Substitutions in a nanobody designed against elongation factor 1-beta

The target was elongation factor 1-beta from the Asgard group, possibly a single domain of the protein.

Target sequence: MGDKRLMAIMKVLPEGTEVDLDKLQENIIKSLPDKFEVIKETFKREYVAFGLEALQFRVFCPDYEGITDELEDLLNKIPNVQRSEMLMMSVTKL

Starting nanobody, numbered sequentially: QVQLQESGGGLVQAGGSLRLSCAASGSGFRIIAMGWYRQAPGKEREFVAAISSGGKTNYADSVKGRFTISRDNAKNTVYLQMNSLKPEDTAVYYCAVLPSSSLDYLYWGQGTQVTVSS

Predicted structure:
């Protein structure tokens, strides 16, 4: 609960090739609580394996203990998400 | 720290069948997706089939209807049933695994040779 925020780079793997990544992107933005500020312009697609592409994006998070696990758990609960992973996190000055 | 043990390759006549297996072992990991790639001499490695942790399957167009992928999560084992084999299916078949520890890379088996004679 400070004045600092974290910026995370997240990667989200869909459950299968039939998943509409545009709709998944919209669902990510809609489903996260307001304390997470998704940077919509940072969404990109990255090939992973097995014919699957993942969504990668940046998100501002509050700086408190357990925030990483909370964000990953929230993303993992979104329909059609197979797995989420935090690639990087840095402290950002507001 | 994933170890993959492939088996089931061999020589078979066109129209025949083979069943490949790949058992994943190691400590401190969970497997998200498992699958198979193949590489024929002088060609690039190509995707064949995969199965997600939730059981969703994906196949290359060249094998749809002939190959079936399945997994036994209790044994961390993936199977590839290959029916109606053609000479063009001749390749080294590689097991590949996407572990929970990272979405950035696959672990690969050593490969098993499949040879389909006419």
């Amino acid at each position: 609960m400070g004045d600092k925020r974290l910026m995370a780079i997240m990667k989200v793997l869909p459950e299968g090739t039939e998943v509409d990544l545009d709709k998944l992107q919209e669902n990510i933005i809609k489903s996260l609580p307001d304390k997470f500020e998704v940077i919509k312009e940072t969404f990109k697609r990255e090939y992973v394996a097995f014919g699957l592409e993942a969504l990668q994006f940046r998100v501002f998070c509050p700086d408190y203990e357990g925030i990483t696990d909370e964000l990953e758990d929230l993303l993992n609960k979104i329909p059609n998400v197979q797995r989420s992973e935090m690639l990087m996190m840095s402290v950002t000055k507001l | 720290q994933v170890q993959l043990q492939e088996s089931g390759g061999g020589l078979v006549q066109a129209g025949g069948s083979l069943r490949l297996s790949c058992a994943a072992s190691g400590s401190g990991f969970r497997i998200i997706a498992m699958g198979w790639y193949r590489q024929a001499p002088g060609k690039e490695r190509e995707f064949v089939a995969a199965i997600s942790s939730g059981g969703k399957t994906n196949y290359a167009d060249s094998v749809k209807g002939r190959f079936t992928i399945s997994r036994d999560n209790a044994k961390n084992t993936v199977y590839l049933q290959m029916n109606s084999l053609k000479p063009e299916d001749t390749a080294v078949y590689y097991c590949a695994v996407l572990p929970s520890s990272s979405l950035d890379y696959l672990y690969w088996g050593q490969g098993t040779q499949v040879t389909v004679s006419s």

Every structure and binding outcome described here was computed, and none was measured.

1. The first mutant was I32Y+S53T. In the binder, I32 of CDR1 lay against target Q82 and R83, and the backbone of S53 in CDR2 hydrogen-bonded to Q82. The mutant was predicted to bind less well than the starting design. It yielded no reliable binding geometry. The added bulk may have crowded Q82, but neither substitution could be singled out.

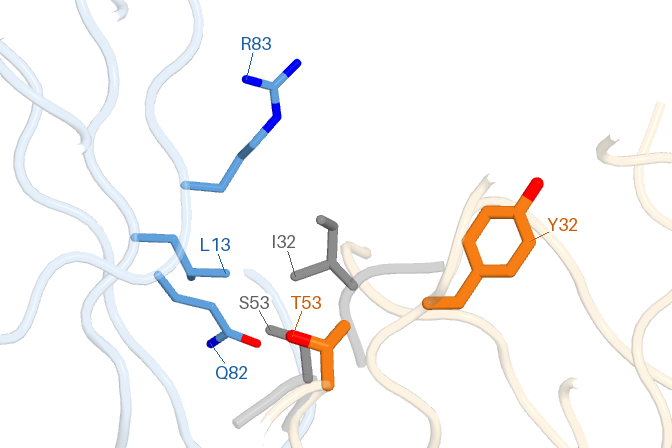
I32Y+S53T overlaid on the earlier pose near target L13, Q82 and R83, with old side chains gray, new ones orange and target residues blue. Here and below, any dashes link polar atoms that lie close in one sampled model; the discussion ignores those that don't recur across predictions.

2. L103E replaced a CDR3 leucine that contacted target K11, L13, R83 and E85 and hydrogen-bonded to E85 through its backbone. Against the starting design, it lost heavily on predicted affinity. The complex could not be modelled with confidence. Despite the nearby positive charges, glutamate probably suited neither the nonpolar L13 nor the acidic E85.

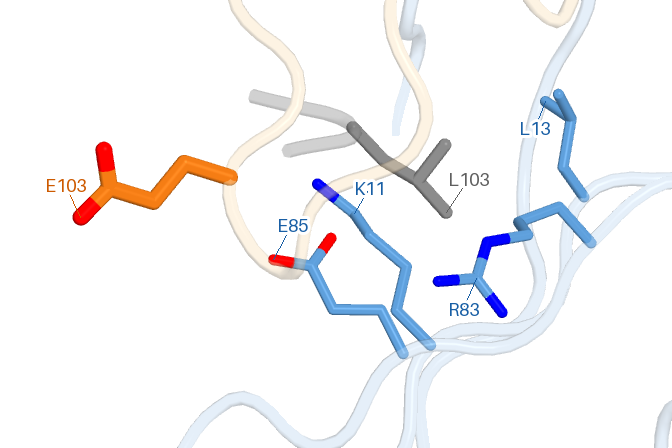
L103E overlaid on the earlier pose among target K11, L13, R83 and E85.

3. K56R altered a CDR2 lysine that rested on target E15 and formed a salt bridge with E18. It appeared to raise the computed affinity and was carried forward. Arginine kept both contacts and added a hydrogen bond to target N80, plausibly because its broad guanidinium group could reach more partners with the same charge.

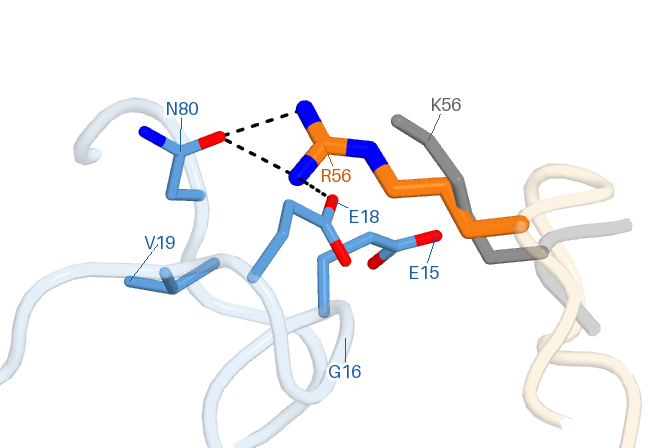
K56R beside target E15, E18 and N80.

4. L103Y put an aromatic ring in place of the leucine lying among target K11, L13, R83 and E85. The prediction was a much worse binder than the best design so far. No dependable pose emerged. Since both glutamate and tyrosine fared badly, the site seemed to need a nonpolar side chain of moderate size.

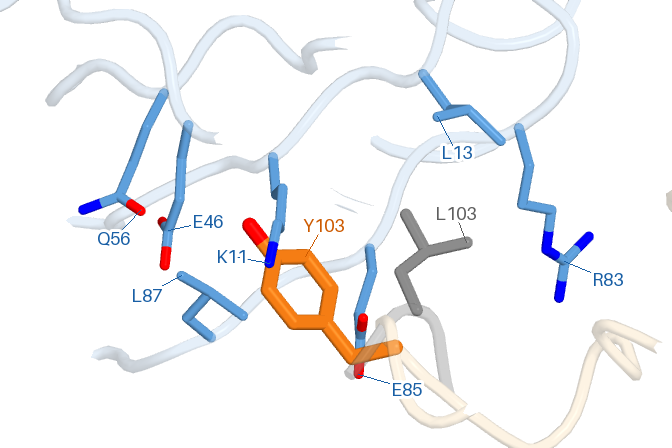
L103Y overlaid on the earlier pose near target K11, L13, R83, E85 and L87.

5. S52Y+D104S changed a CDR2 serine hydrogen-bonded to target E15 and a CDR3 aspartate that paired with target K11 but sat near the like-charged E85. The interface was predicted to become much stronger, and both substitutions were kept. Y52 lay against target G16, L52 and Q82 and hydrogen-bonded to the F50 backbone, while S104 hydrogen-bonded to K11. Binder S53 also gained contacts with Q82, and L103 with target S84. Greater burial and relief of repulsion may both have contributed.

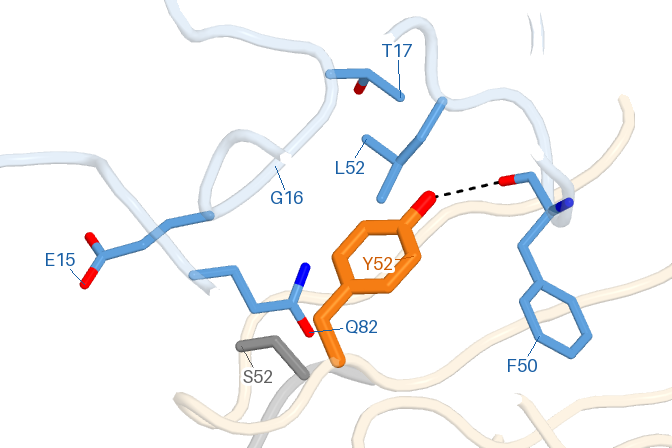
S52Y beside target E15, G16, F50, L52 and Q82.

6. A33F+A96V enlarged two alanines, in CDR1 and CDR3, that both touched target F50. The mutant was likely a far poorer binder than the best design so far. Its placement on the target was uncertain. The alanines probably left room for the F50 ring, which either larger residue could have taken away.

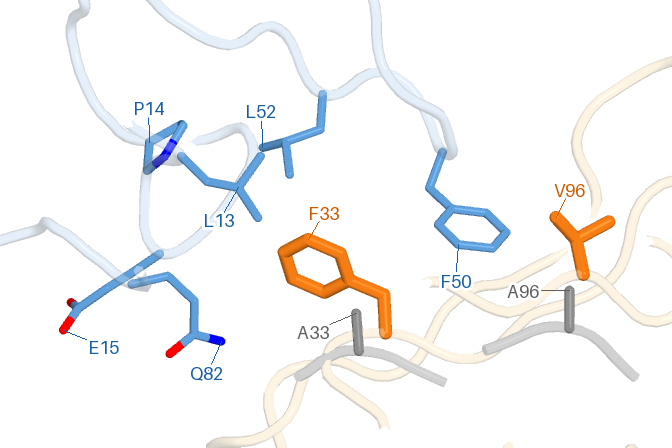
A33F+A96V overlaid on the earlier pose near target F50, L52 and Q82.

7. Y52S+L106I removed the tyrosine lying against target G16, L52 and Q82 and changed a CDR3 leucine touching target A49 and F50. The mutant lost to the best design so far on predicted affinity. S52 and the binder's G54 backbone hydrogen-bonded to target E15, but S53 lost some of its Q82 contacts, R56 lost a salt bridge to E15, and I106 reached only A49. Reduced packing at either position could have been responsible.

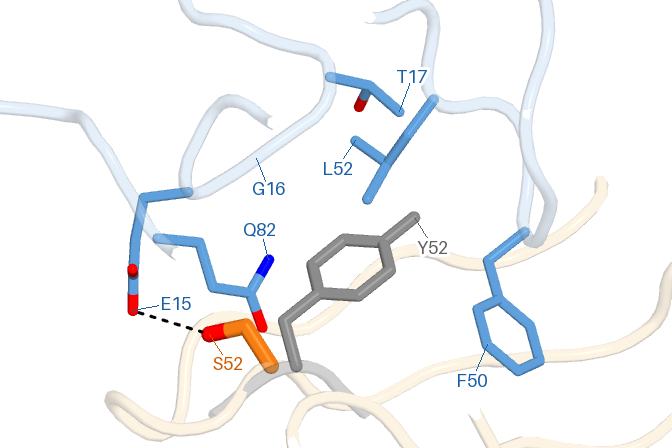
Y52S beside target E15, G16, F50, L52 and Q82.

8. L98I+P99A changed adjacent CDR3 residues, of which L98 touched target V48 and P99 made no lasting contact. The pair appeared to increase the modelled affinity, and both were carried forward. I98 now rested on target F50, while A99 remained out of steady contact. A better fit around F50 or a freer loop could each explain the gain.

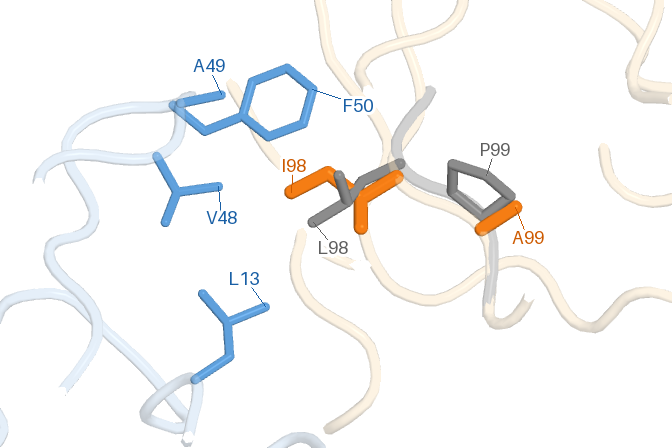
L98I+P99A near target V48, A49 and F50.

9. V97Y enlarged a CDR3 valine that only grazed target F50. The computed result was a worse binder than the best design so far. Tyrosine likewise only grazed F50, so the contacts did not explain the decline.

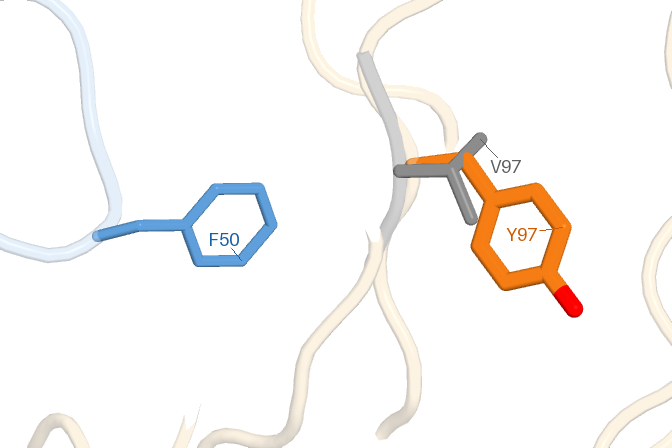
V97Y near target F50.

10. G35R+S102N replaced a CDR1 glycine and a CDR3 serine, in marginal contact with target F50 and E85 respectively. The interface was predicted to become much weaker. The binder adopted a different pose, with R35 against target I39 and salt-bridged to E41, and N102 brushing target T92. A long, charged residue may not have fitted beside F50, although this mutant alone could not show that.

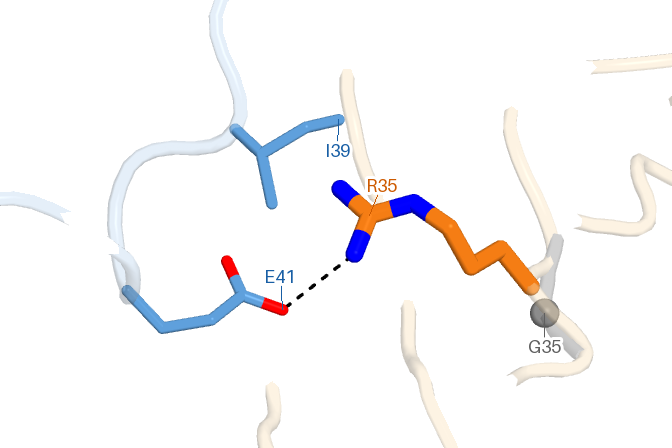
G35R near target I39 and E41, with the earlier binder overlaid on the new pose.

11. R56K+L106V changed the arginine that engaged target E15, E18 and N80 and the leucine lying on target A49 and F50. It was likely a poorer binder than the best design so far. K56 retained both salt bridges but lacked the N80 bond, and V106 only skimmed target V48 and A49. The result agreed with the earlier advantage of arginine, though the shorter valine may also have mattered.

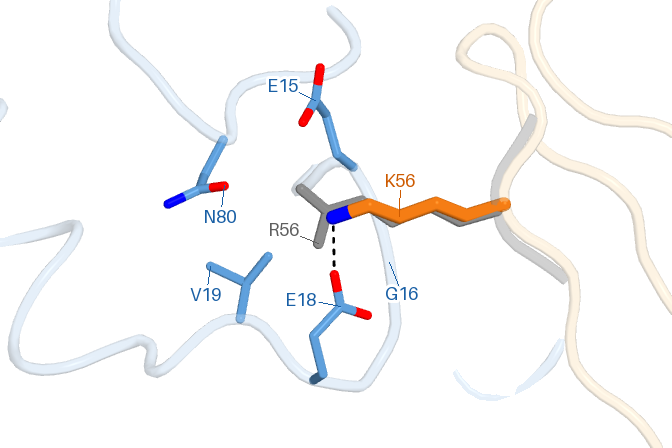
R56K beside target E15, E18 and N80.

12. S53I+S102V replaced the serine that packed against and hydrogen-bonded to target Q82, and the serine at the edge of target E85. The mutant lost by a wide margin on predicted affinity. I53 touched Q82 without hydrogen bonding, and V102 made no stable contact. Binder R56, N58 and L103 lost contacts with target N80, T17 and L13 respectively. Losing the bonds to Q82 was a plausible cause, but it was not isolated.

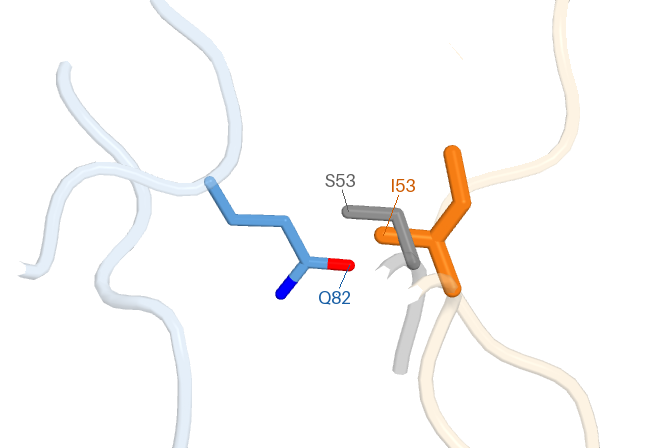
S53I beside target Q82.

13. G35A added a single methyl group to the glycine just within reach of target F50. It appeared to lower the computed affinity sharply. A35 packed against F50, but binder Y37 lost its hydrogen bond to the F50 backbone, Y52 lost its packing on F50, and N58 no longer touched target T17. Even a methyl group seemed enough to unseat the ring, so the new contact probably came at the expense of several others.

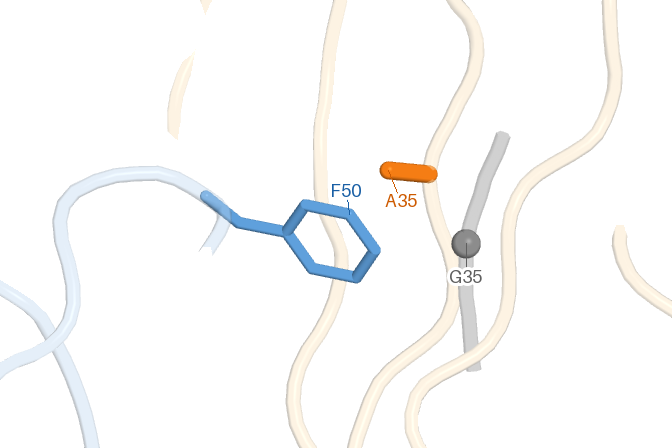
G35A beside target F50.

14. I98R substituted arginine for the CDR3 isoleucine resting on target F50. The prediction was a much worse binder than the best design so far. No trustworthy pose was found. This position had accommodated leucine and isoleucine, and a long, charged side chain was presumably ill suited to the nonpolar surface of target V48, A49 and F50.

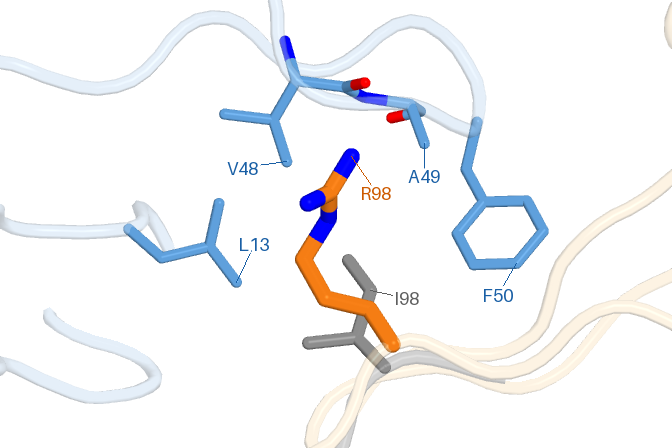
I98R overlaid on the earlier pose near target V48, A49 and F50.

15. S104N changed the CDR3 serine hydrogen-bonded to target K11. The modelled interface became much weaker. N104 held no steady contact, and the pose shifted. Some contacts formed elsewhere, but binder I32 left target R83, Y52 left G16, and S53 lost its backbone bond to Q82. Asparagine resembles the original aspartate in size but cannot form its salt bridge, so serine may have been favored for being small as well as uncharged.

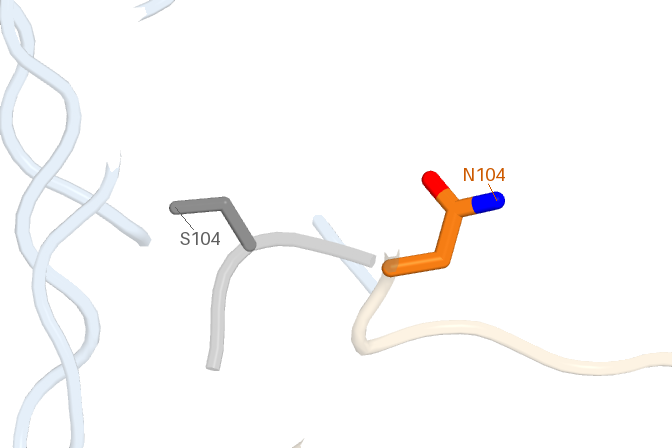
S104N with the earlier binder overlaid on the new pose, and no target residue close enough to be drawn.

16. R56Q+N58Y replaced the arginine bound to target E15, E18 and N80, and a CDR2 asparagine that touched target T17 and hydrogen-bonded to the F50 backbone. The mutant was likely a far poorer binder than the best design so far. Q56 made no lasting contact, Y58 hydrogen-bonded to T17, and the binder shifted, bringing I98 against target V48, A49 and L52. Loss of the salt bridges, the backbone bond or both may have freed CDR2 to move.

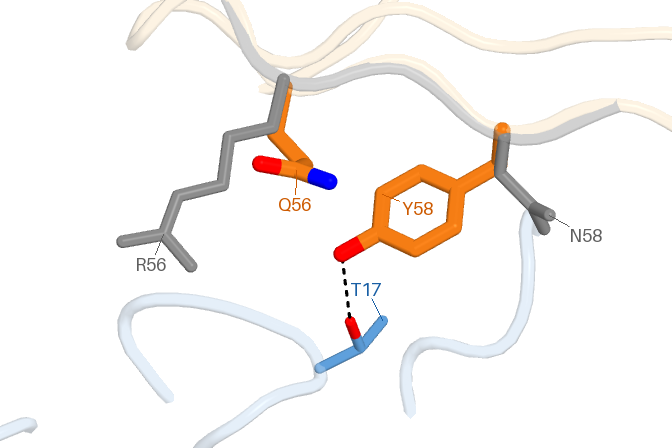
R56Q+N58Y near target T17, with the earlier binder overlaid on the new pose.

17. I32D placed an acid at the CDR1 position lying against target Q82 and R83. It lost heavily on predicted affinity. D32 touched target L13 and formed a salt bridge with R83, but binder L103 lost its packing on target L13, R83 and S84. The new ion pair apparently did not make up for the disturbed packing.

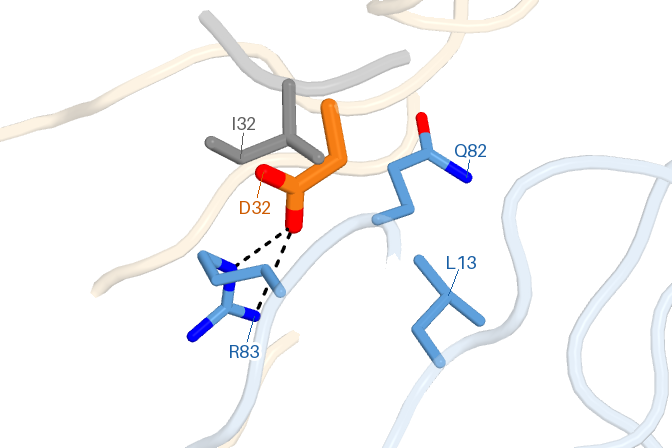
I32D beside target L13, Q82 and R83.

18. S102N alone changed the CDR3 serine that brushed target E85. Predicted binding was about the same as for the best design so far, which was retained. N102 stayed at the margin of E85, although binder L103 lost its contact with target L13. This tolerance pointed to G35R as the main cause of the loss with G35R+S102N.

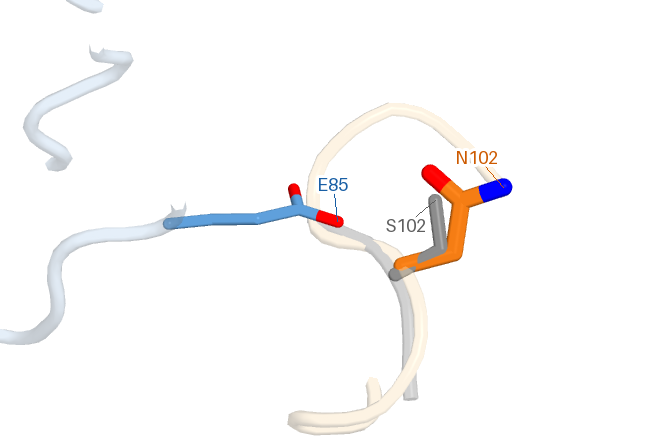
S102N near target E85.

The best design overall carried S52Y+K56R+L98I+P99A+D104S. It was predicted to bind far better than the starting nanobody, with a confidently modelled interface.

Final sequence: QVQLQESGGGLVQAGGSLRLSCAASGSGFRIIAMGWYRQAPGKEREFVAAIYSGGRTNYADSVKGRFTISRDNAKNTVYLQMNSLKPEDTAVYYCAVIASSSLSYLYWGQGTQVTVSS

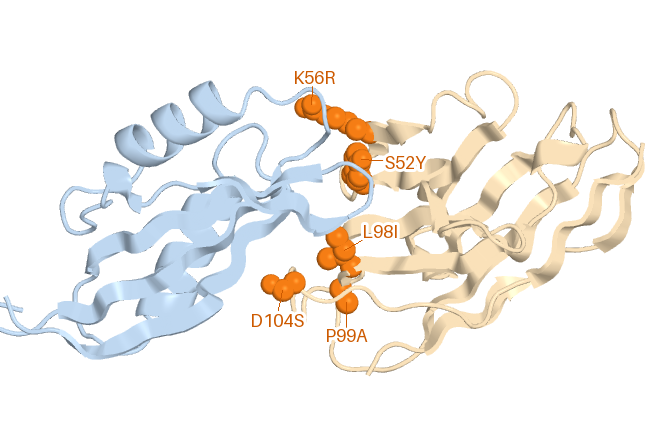
The final complex, with the target pale blue, the binder pale orange and the side chains that differ from the start shown as orange spheres.

The predictions favored a binder that enclosed target F50 without crowding it. Binder Y37, F47, Y52, I98 and L106 supplied aromatic and aliphatic walls, while A33, A50, A96 and especially G35 left space. Y37, Y52 and N58 also hydrogen-bonded to the F50 backbone. On one flank, the models favored arginine at binder position 56 to engage target E15, E18 and N80. Along the target strand from Q82 to E85, they favored a hydrogen-bonding serine at binder position 53 and medium-sized aliphatic residues at 32 and 103, with a small polar residue at 104 facing target K11. The preferences at 33, 52, 53, 58, 96 and 106 rested on paired substitutions and were less certain.

The predictions argued against any side chain at binder position 35, an acid at 32 or 103, arginine at 98, tyrosine at 97 or 103, and asparagine at 104. A new salt bridge or packing contact was not expected to help when it displaced those already holding the interface together.